# Nanobody variants against a YqgF/RNase H-like protein

The target is a YqgF/RNase H-like domain-containing protein from flowering plants (Mesangiospermae), or possibly one domain of it: MKYVRPLMLFRDLTKRDALEHGRLLGLDVGDKYVGLAVSDPDNKIACPLSVLLRKKTTMDLMAQDFQKMISEFSLAGFIVGYPFDRLRNNPDAMQVKIFIDDLCKTGKLEGVKYTFWDECFTSKNVELLIKPLNLLPAVSKTIIDKFAAVGILQGYLDYFNRRPELGET

The starting binder is a nanobody (VHH) of 119 residues: DVQLVESGGGLVQAGGSLRLSCAASGFTVNTSIMYWGRQAPGKGREWVSGIYAFGPLPAYASSVKGRFTISRDNAKNTLYLQMNNLKPEDTALYYCAKHSLSPTAYDYWGQGTQVTVSS

Backbone model:
Amino acid sequence: MKYVRPLMLFRDLTKRDALEHGRLLGLDVGDKYVGLAVSDPDNKIACPLSVLLRKKTTMDLMAQDFQKMISEFSLAGFIVGYPFDRLRNNPDAMQVKIFIDDLCKTGKLEGVKYTFWDECFTSKNVELLIKPLNLLPAVSKTIIDKFAAVGILQGYLDYFNRRPELGET
Amino acid sequence: DVQLVESGGGLVQAGGSLRLSCAASGFTVNTSIMYWGRQAPGKGREWVSGIYAFGPLPAYASSVKGRFTISRDNAKNTLYLQMNNLKPEDTALYYCAKHSLSPTAYDYWGQGTQVTVSS
């Protein structure tokens, strides 16, 4: 996998040289679960997609699922939630980097672009938007993980779509 | 082009089992959030069980947990609901649904299949 800066990934989306626009996958990396959201074809709205089980023994299976998602949605890259802490090492940030390193070690996602996006500055309104989905309490932890991925991806999309001049070179 | 066709309903004695099927066309079940709902006579719609795209993680309503199992067969593009230890209160029209990936679009619903559990 190849790290790119958030602006560089946005610039890839705004190029006019292709008939197909690449879509984005938002990731909320937890200790047990990885919540997933996907952008719509116009890269305006983040939608809930999945929650994957995170185990070291199944990272190859997870990488295969990501390969299928890349093909199905024509993904241009991953927006990975990251709790930035400028003052010290953050255990939550370290486990995100470990997850990315584990995915890289599978060898199945070579050349896949990813960037980090700050979870602390995602739109608070994402939690309000997902309350009307009428999902049952029995899956509340899994639902929360999925909703966080929507917030991460929507925050990225909102930031760059409101500033189209940043996508220009 | 999205179509959902439920089958496998019928009349069954309390304690019995049924397996519902939902044949899907116009989209891929494995890449979609899918769920089962039910509507008993004189009641509103109730969410029963769901399954996420790409993952094996099922979710269940508390009233059916331990008795019902959701699964899918990607080769057949089909969603299943295995219902065991059926009770008279499980009597309802059961329908499968595809969750819309757009917050502004409605979910897609099948016609439903009737399940009747006699005491």

The site on the target includes a strand running from Cys47 to Leu53, with Tyr33 on another strand. A helix presents Met69 and Phe73 among the charged Asp65, Lys68 and Glu72, and a largely hydrophobic helix and loop span Leu129 to Val139.

All structures here are computed, and each change in binding is a model's estimate of interface quality, with nothing measured. Numbering is sequential along each chain and follows no antibody scheme. Each variant is built on and compared with the reference, the best design so far. Substitutions are always in the binder, whose three binding loops are CDR1, CDR2 and CDR3.

## 1. Y52F+S102D

Q: What follows when Y52F+S102D removes a hydroxyl from CDR2 and adds an acid to CDR3?

A: Computed binding stays about level, and the start remains the reference. Neither design is placed reliably on the target, so there are no contacts to compare.

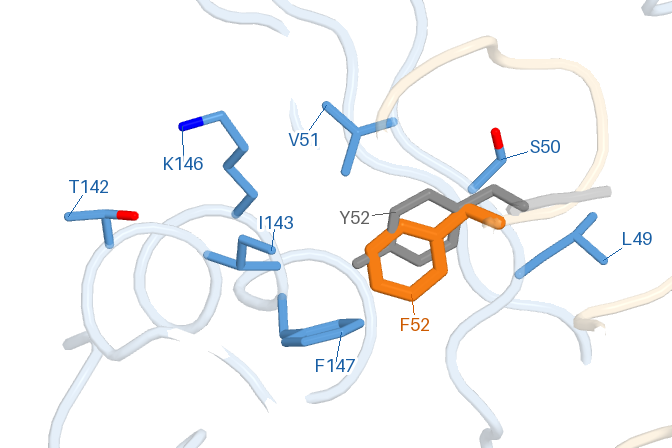
Y52F near target Leu49, Ser50 and Val51, with the old side chain in gray, the new one in orange and target residues in blue. These views use one predicted model apiece and draw its polar contacts as dashes; some don't hold up in repeat predictions, and the text doesn't count them.

## 2. T31Q

Q: How does T31Q, a longer polar side chain in CDR1, compare?

A: It comes out behind in the prediction. The binding geometry is uncertain with either residue, which leaves the loss unexplained.

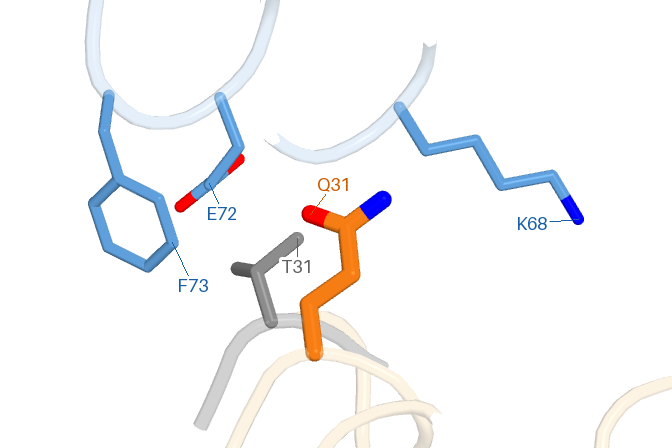
T31Q beside target Lys68, Glu72 and Phe73.

## 3. I33Q

Q: What if I33Q trades a hydrophobic CDR1 side chain for an amide?

A: Computed binding goes down. The position may prefer a nonpolar residue, but without a dependable model of either complex this is only a guess.

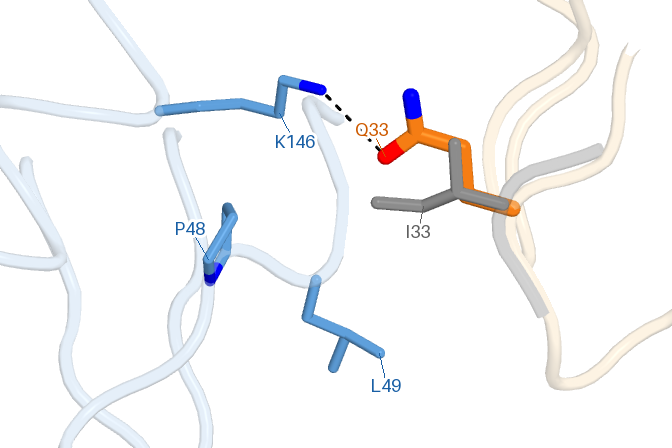
I33Q with target Pro48, Leu49 and Lys146.

## 4. T31D

Q: What does a negative charge in CDR1, through T31D, do?

A: The predicted effect is negative, and again no trustworthy contacts are available to explain it. Threonine ranks above both glutamine and aspartate here.

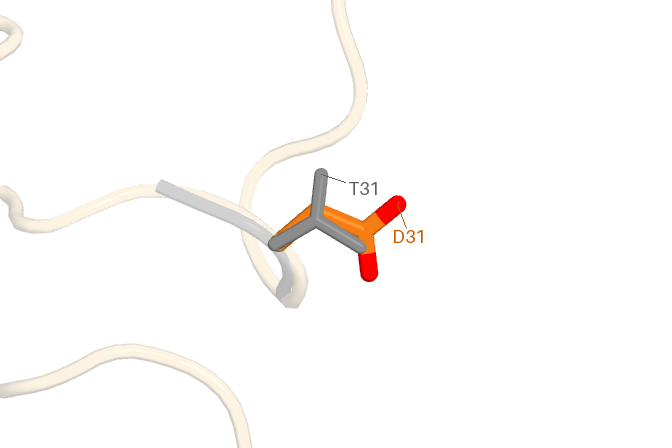
T31D, with the old binder laid onto the new pose and no target residue near enough to draw.

## 5. P56G+H99R

Q: P56G+H99R frees the CDR2 backbone and puts a long, basic side chain in CDR3. How does it fare?

A: It brings a large predicted gain and becomes the reference. The binder now has a well-defined placement, with its Gly56 just brushing target Ser50, Val51 and Leu52, and its Arg99 resting against target Leu133. Glycine may let CDR2 settle along the target strand, while arginine's long stem can cover a leucine. Because the two arrive together, neither can be given the credit.

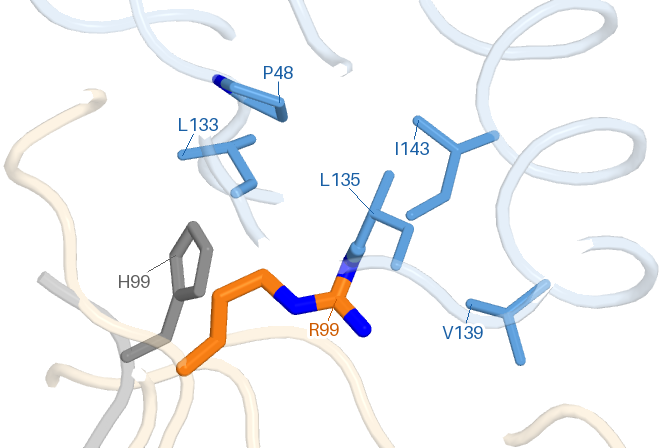
H99R among target Pro48, Leu133, Leu135, Val139 and Ile143.

## 6. Y52K+R99P

Q: What happens with Y52K+R99P, a lysine in CDR2 and a proline in CDR3?

A: This variant is expected to be a far weaker binder. In the reference, binder Tyr52 lies against target Ser50 and Val51, and binder Arg99 against target Leu133. The variant has no reliable placement, which could reflect the lost ring, proline's backbone constraint or both.

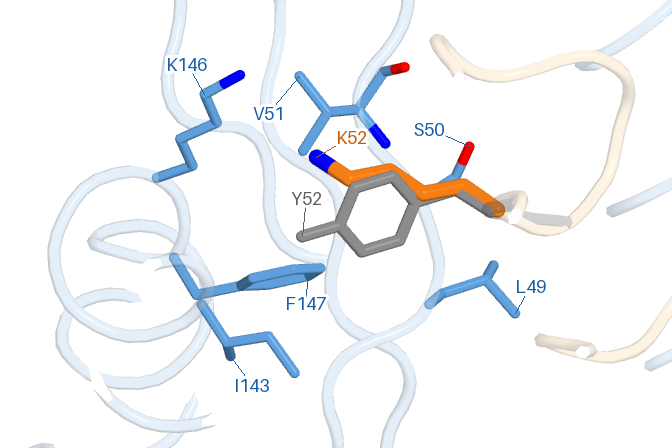
Y52K laid onto the reference pose, near target Leu49, Ser50 and Val51.

## 7. Y52K

Q: And Y52K by itself?

A: Computed binding falls sharply, so this substitution needs no help from the proline to cause a large loss. The complex again becomes uncertain. A flexible, charged lysine is probably a poor replacement for a flat ring over target Ser50 and Val51.

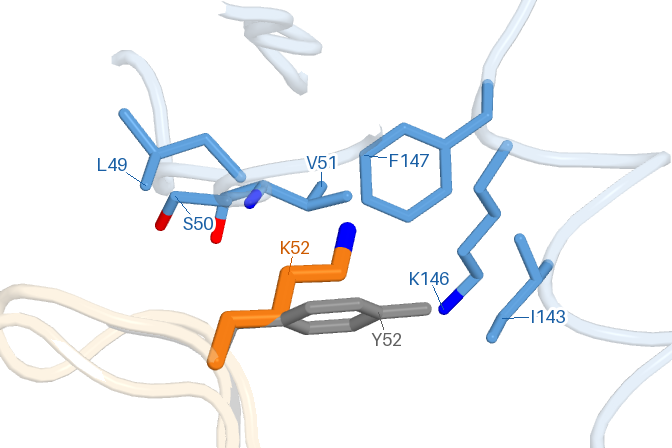
Y52K alone on the reference pose, with target Ser50, Val51, Lys146 and Phe147.

## 8. Y52D+S102G

Q: Y52D+S102G puts the opposite charge at position 52 and a glycine in CDR3. What is the result?

A: The result is a large predicted loss, with no settled binding geometry. Binder Ser102 has no consistent target contact in the reference, so suspicion falls on replacing the Tyr52 ring with a short acid. An effect of glycine on the shape of CDR3 cannot be excluded.

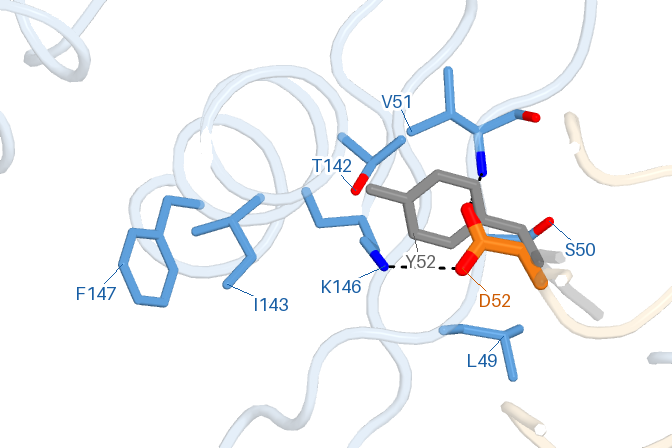
Y52D near target Leu49, Ser50, Val51 and Lys146.

## 9. L57N

Q: How does L57N, a polar residue of similar size in CDR2, rank?

A: It comes out far behind in the prediction. Binder Leu57 packs against target Tyr33 and Val51 and makes a backbone-to-backbone hydrogen bond with Val51, whereas the variant cannot be placed with confidence. Asparagine has the same backbone groups, which suggests that leucine's hydrophobic packing helps hold that pairing together.

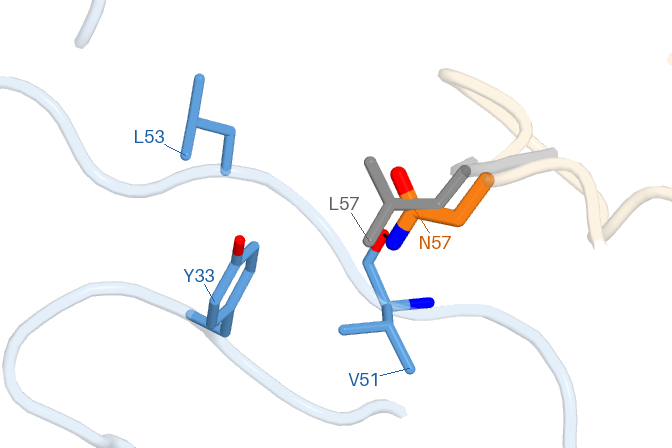
L57N beside target Tyr33, Val51 and Leu53.

## 10. T31K

Q: What does a positive charge in CDR1, through T31K, do?

A: Computed binding goes down. Binder Thr31 sits against target Glu72, and lysine keeps that contact while adding a salt bridge, so the contacts do not explain the loss. Restraining and partly desolvating a lysine may cost more than the ion pair returns.

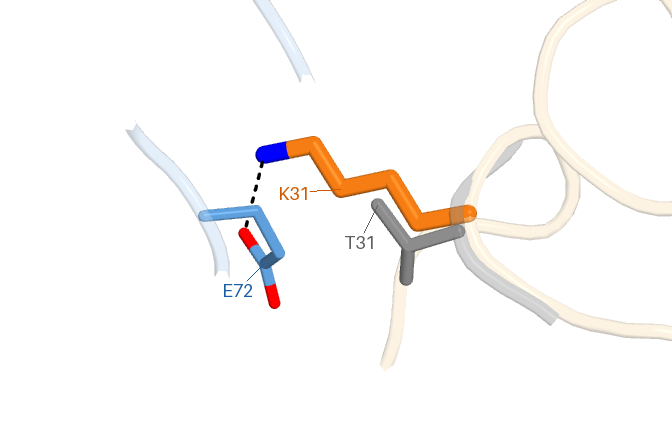
T31K next to target Glu72.

## 11. F54K

Q: What if F54K exchanges a CDR2 phenyl ring for lysine?

A: The predicted effect is strongly negative. Binder Phe54 nestles between strand and helix, touching target Leu49, Lys68, Met69, Glu72 and Phe73. With lysine, no clear pose emerges. The leucine, methionine and phenylalanine form a nonpolar patch that probably suits a ring much better than a charge.

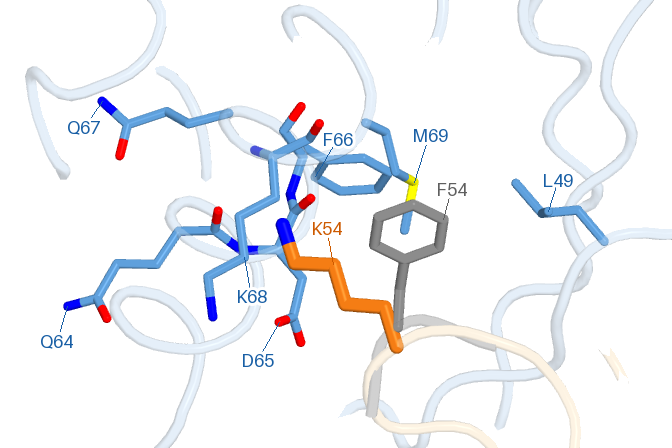
F54K laid onto the reference pose, near target Leu49, Asp65, Lys68 and Met69.

## 12. F54R

Q: How does F54R, with its flat guanidinium group, fare at the same position?

A: It too gives a large predicted loss and an uncertain complex. Although target Glu72 borders the patch, neither basic residue stands in for binder Phe54, which supports the view that hydrophobic burial matters here.

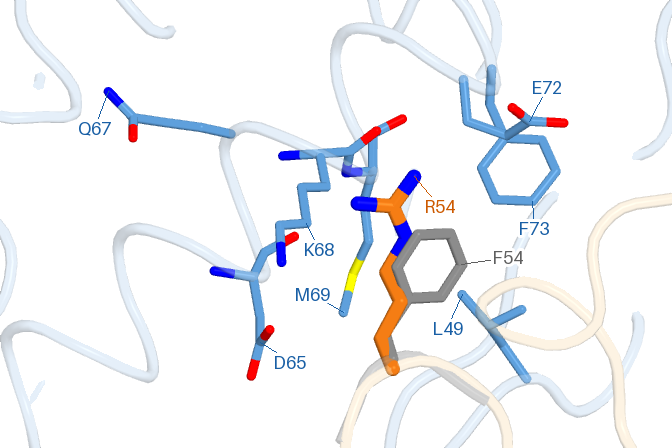
F54R laid onto the reference pose, among target Leu49, Met69, Glu72 and Phe73.

## 13. T31R+Y52I

Q: What comes of T31R+Y52I, an arginine in CDR1 and a branched hydrophobe in CDR2?

A: Computed binding drops steeply. The reference has binder Thr31 on target Glu72 and binder Tyr52 on target Ser50 and Val51, but the variant has no dependable placement. Isoleucine may not cover the strand as a ring does, though both positions are sensitive and the blame cannot be divided.

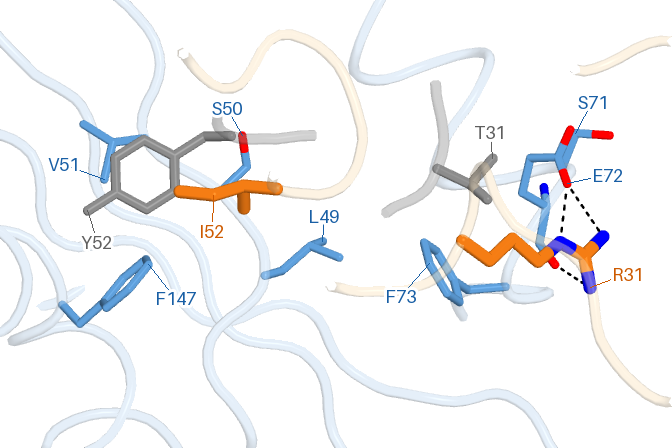
T31R+Y52I with target Leu49, Ser50, Val51, Glu72 and Phe73.

## 14. R99A

Q: What happens when R99A cuts the CDR3 arginine back to a methyl group?

A: The prediction is essentially unchanged, and the reference keeps Arg99. Alanine gives up the packing on target Leu133 and makes no lasting contact of its own, so that packing appears dispensable. The gain in variant 5 may therefore owe more to Gly56, or to removing His99, than to arginine itself.

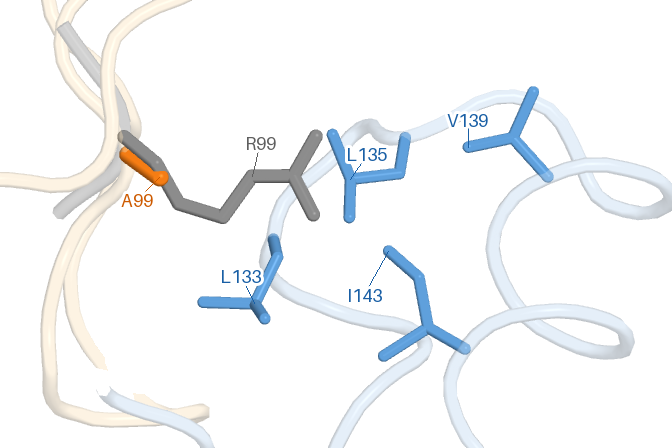
R99A near target Leu133, Leu135, Val139 and Ile143.

## 15. I33V+S100R

Q: I33V+S100R shortens a CDR1 side chain and enlarges one in CDR3. How does it compare?

A: It is expected to bind much more weakly. Binder residue 33 still touches target Leu49, and residue 100 has no stable target contact as either serine or arginine. The binder shifts, however, and its Leu101 meets target Cys47. These contacts do not account for the loss, and neither substitution is tested alone.

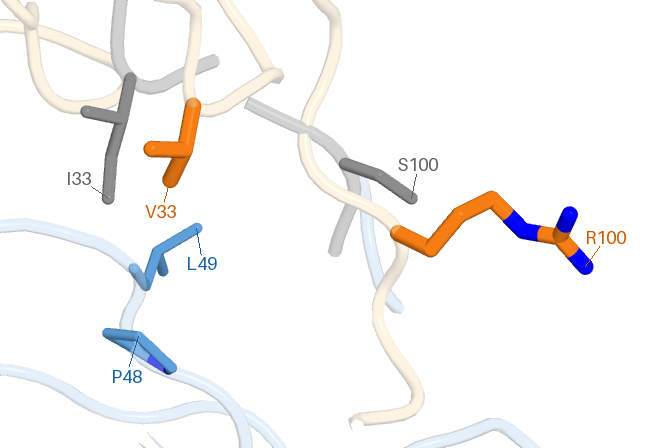
I33V+S100R with target Pro48 and Leu49.

## 16. L57Y

Q: What does L57Y, an aromatic ring in place of the CDR2 leucine, do?

A: The variant falls far behind in the prediction. Leucine's fit against target Tyr33 and Val51 gives way to an unresolved binding mode. Together with L57N, this suggests that the spot is selective for both size and nonpolar character.

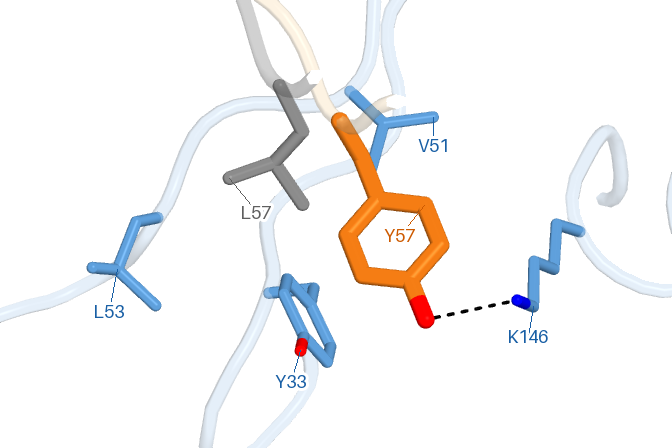
L57Y beside target Tyr33, Val51, Leu53 and Lys146.

## 17. S102L

Q: What if S102L makes a small polar CDR3 residue larger and hydrophobic?

A: Computed binding goes up, and this variant becomes the reference. Where serine has no consistent contact, binder Leu102 grazes target Asp40 and Cys47. Its neighbours also engage, binder Leu101 with target Cys47 and binder Pro103 with target Ile144. The benefit may come more from how the loop sits than from leucine's own light touch.

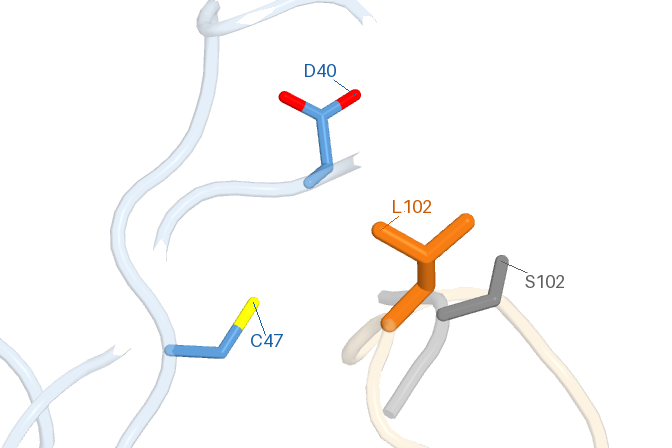
S102L near target Asp40 and Cys47.

## 18. N30Y

Q: How does N30Y, a phenol ring in place of a CDR1 amide, fare?

A: It comes out ahead in the prediction and is carried forward. Binder Asn30 only skims target Lys68, while tyrosine packs against both Lys68 and Asp65 and hydrogen-bonds to Asp65. Binder Phe54 also gains contact with target Asp65. Tyrosine plausibly suits this charged helix because it offers a ring for the side-chain stems and a hydroxyl for the acid.

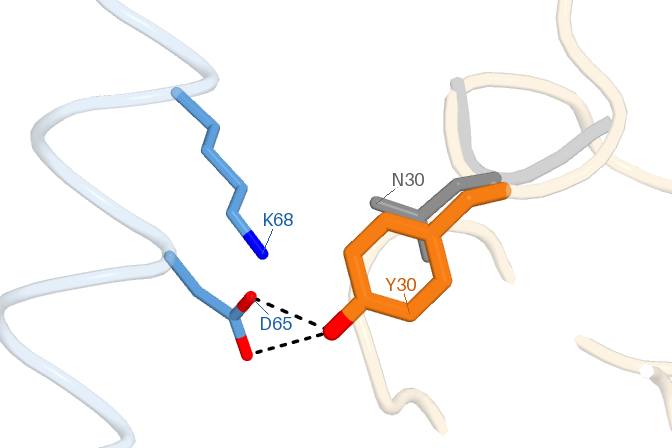
N30Y beside target Asp65 and Lys68.

## The top-ranked design

The best design carries N30Y+P56G+H99R+S102L and is predicted to bind far better than the start.

Its sequence is: DVQLVESGGGLVQAGGSLRLSCAASGFTVYTSIMYWGRQAPGKGREWVSGIYAFGGLPAYASSVKGRFTISRDNAKNTLYLQMNNLKPEDTALYYCAKRSLLPTAYDYWGQGTQVTVSS

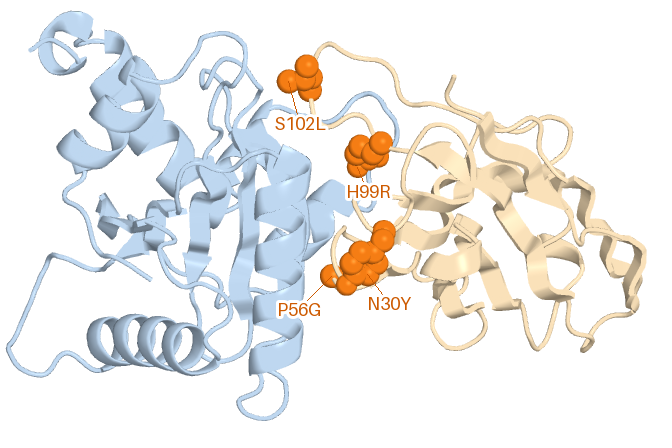
The whole final complex, with the target in pale blue, the binder in pale orange and the side chains that differ from the start as orange spheres.

## What this target wants from a binder

The predictions favor an interface built on CDR2 lying along the target strand, with backbone hydrogen bonds from binder Ala53 to target Leu49 and from binder Leu57 to target Val51. They favor an aromatic Tyr52 over that strand, a hydrophobic Phe54 among target Leu49, Met69 and Phe73, and a medium-sized aliphatic Leu57 against target Tyr33. Flexible Gly56 accompanies this arrangement, though its own contribution is not isolated.

In CDR1, the preferred residues are tyrosine at 30 against target Asp65 and Lys68, a compact threonine at 31 beside target Glu72, and a nonpolar isoleucine at 33 on target Leu49.

The target's hydrophobic helix and loop are covered by binder Tyr35 on Leu136, binder Ala59 on Ile130, and the binder's framework Trp47 on Leu133, Asn134 and Leu136. None of these binder positions is varied here. In CDR3, Arg99 ends up hydrogen-bonded to the backbone of target Pro132 and Leu135, although alanine does about as well in an earlier reference. Leucine is favored over serine at 102, perhaps because it helps bring binder Leu101 onto target Cys47.

The predictions argue against charges at binder positions 52 and 54, asparagine or tyrosine at 57, glutamine or charged residues at 31, glutamine at 33, and the I33V+S100R pair. An added contact, even a salt bridge, does not by itself ensure a predicted gain.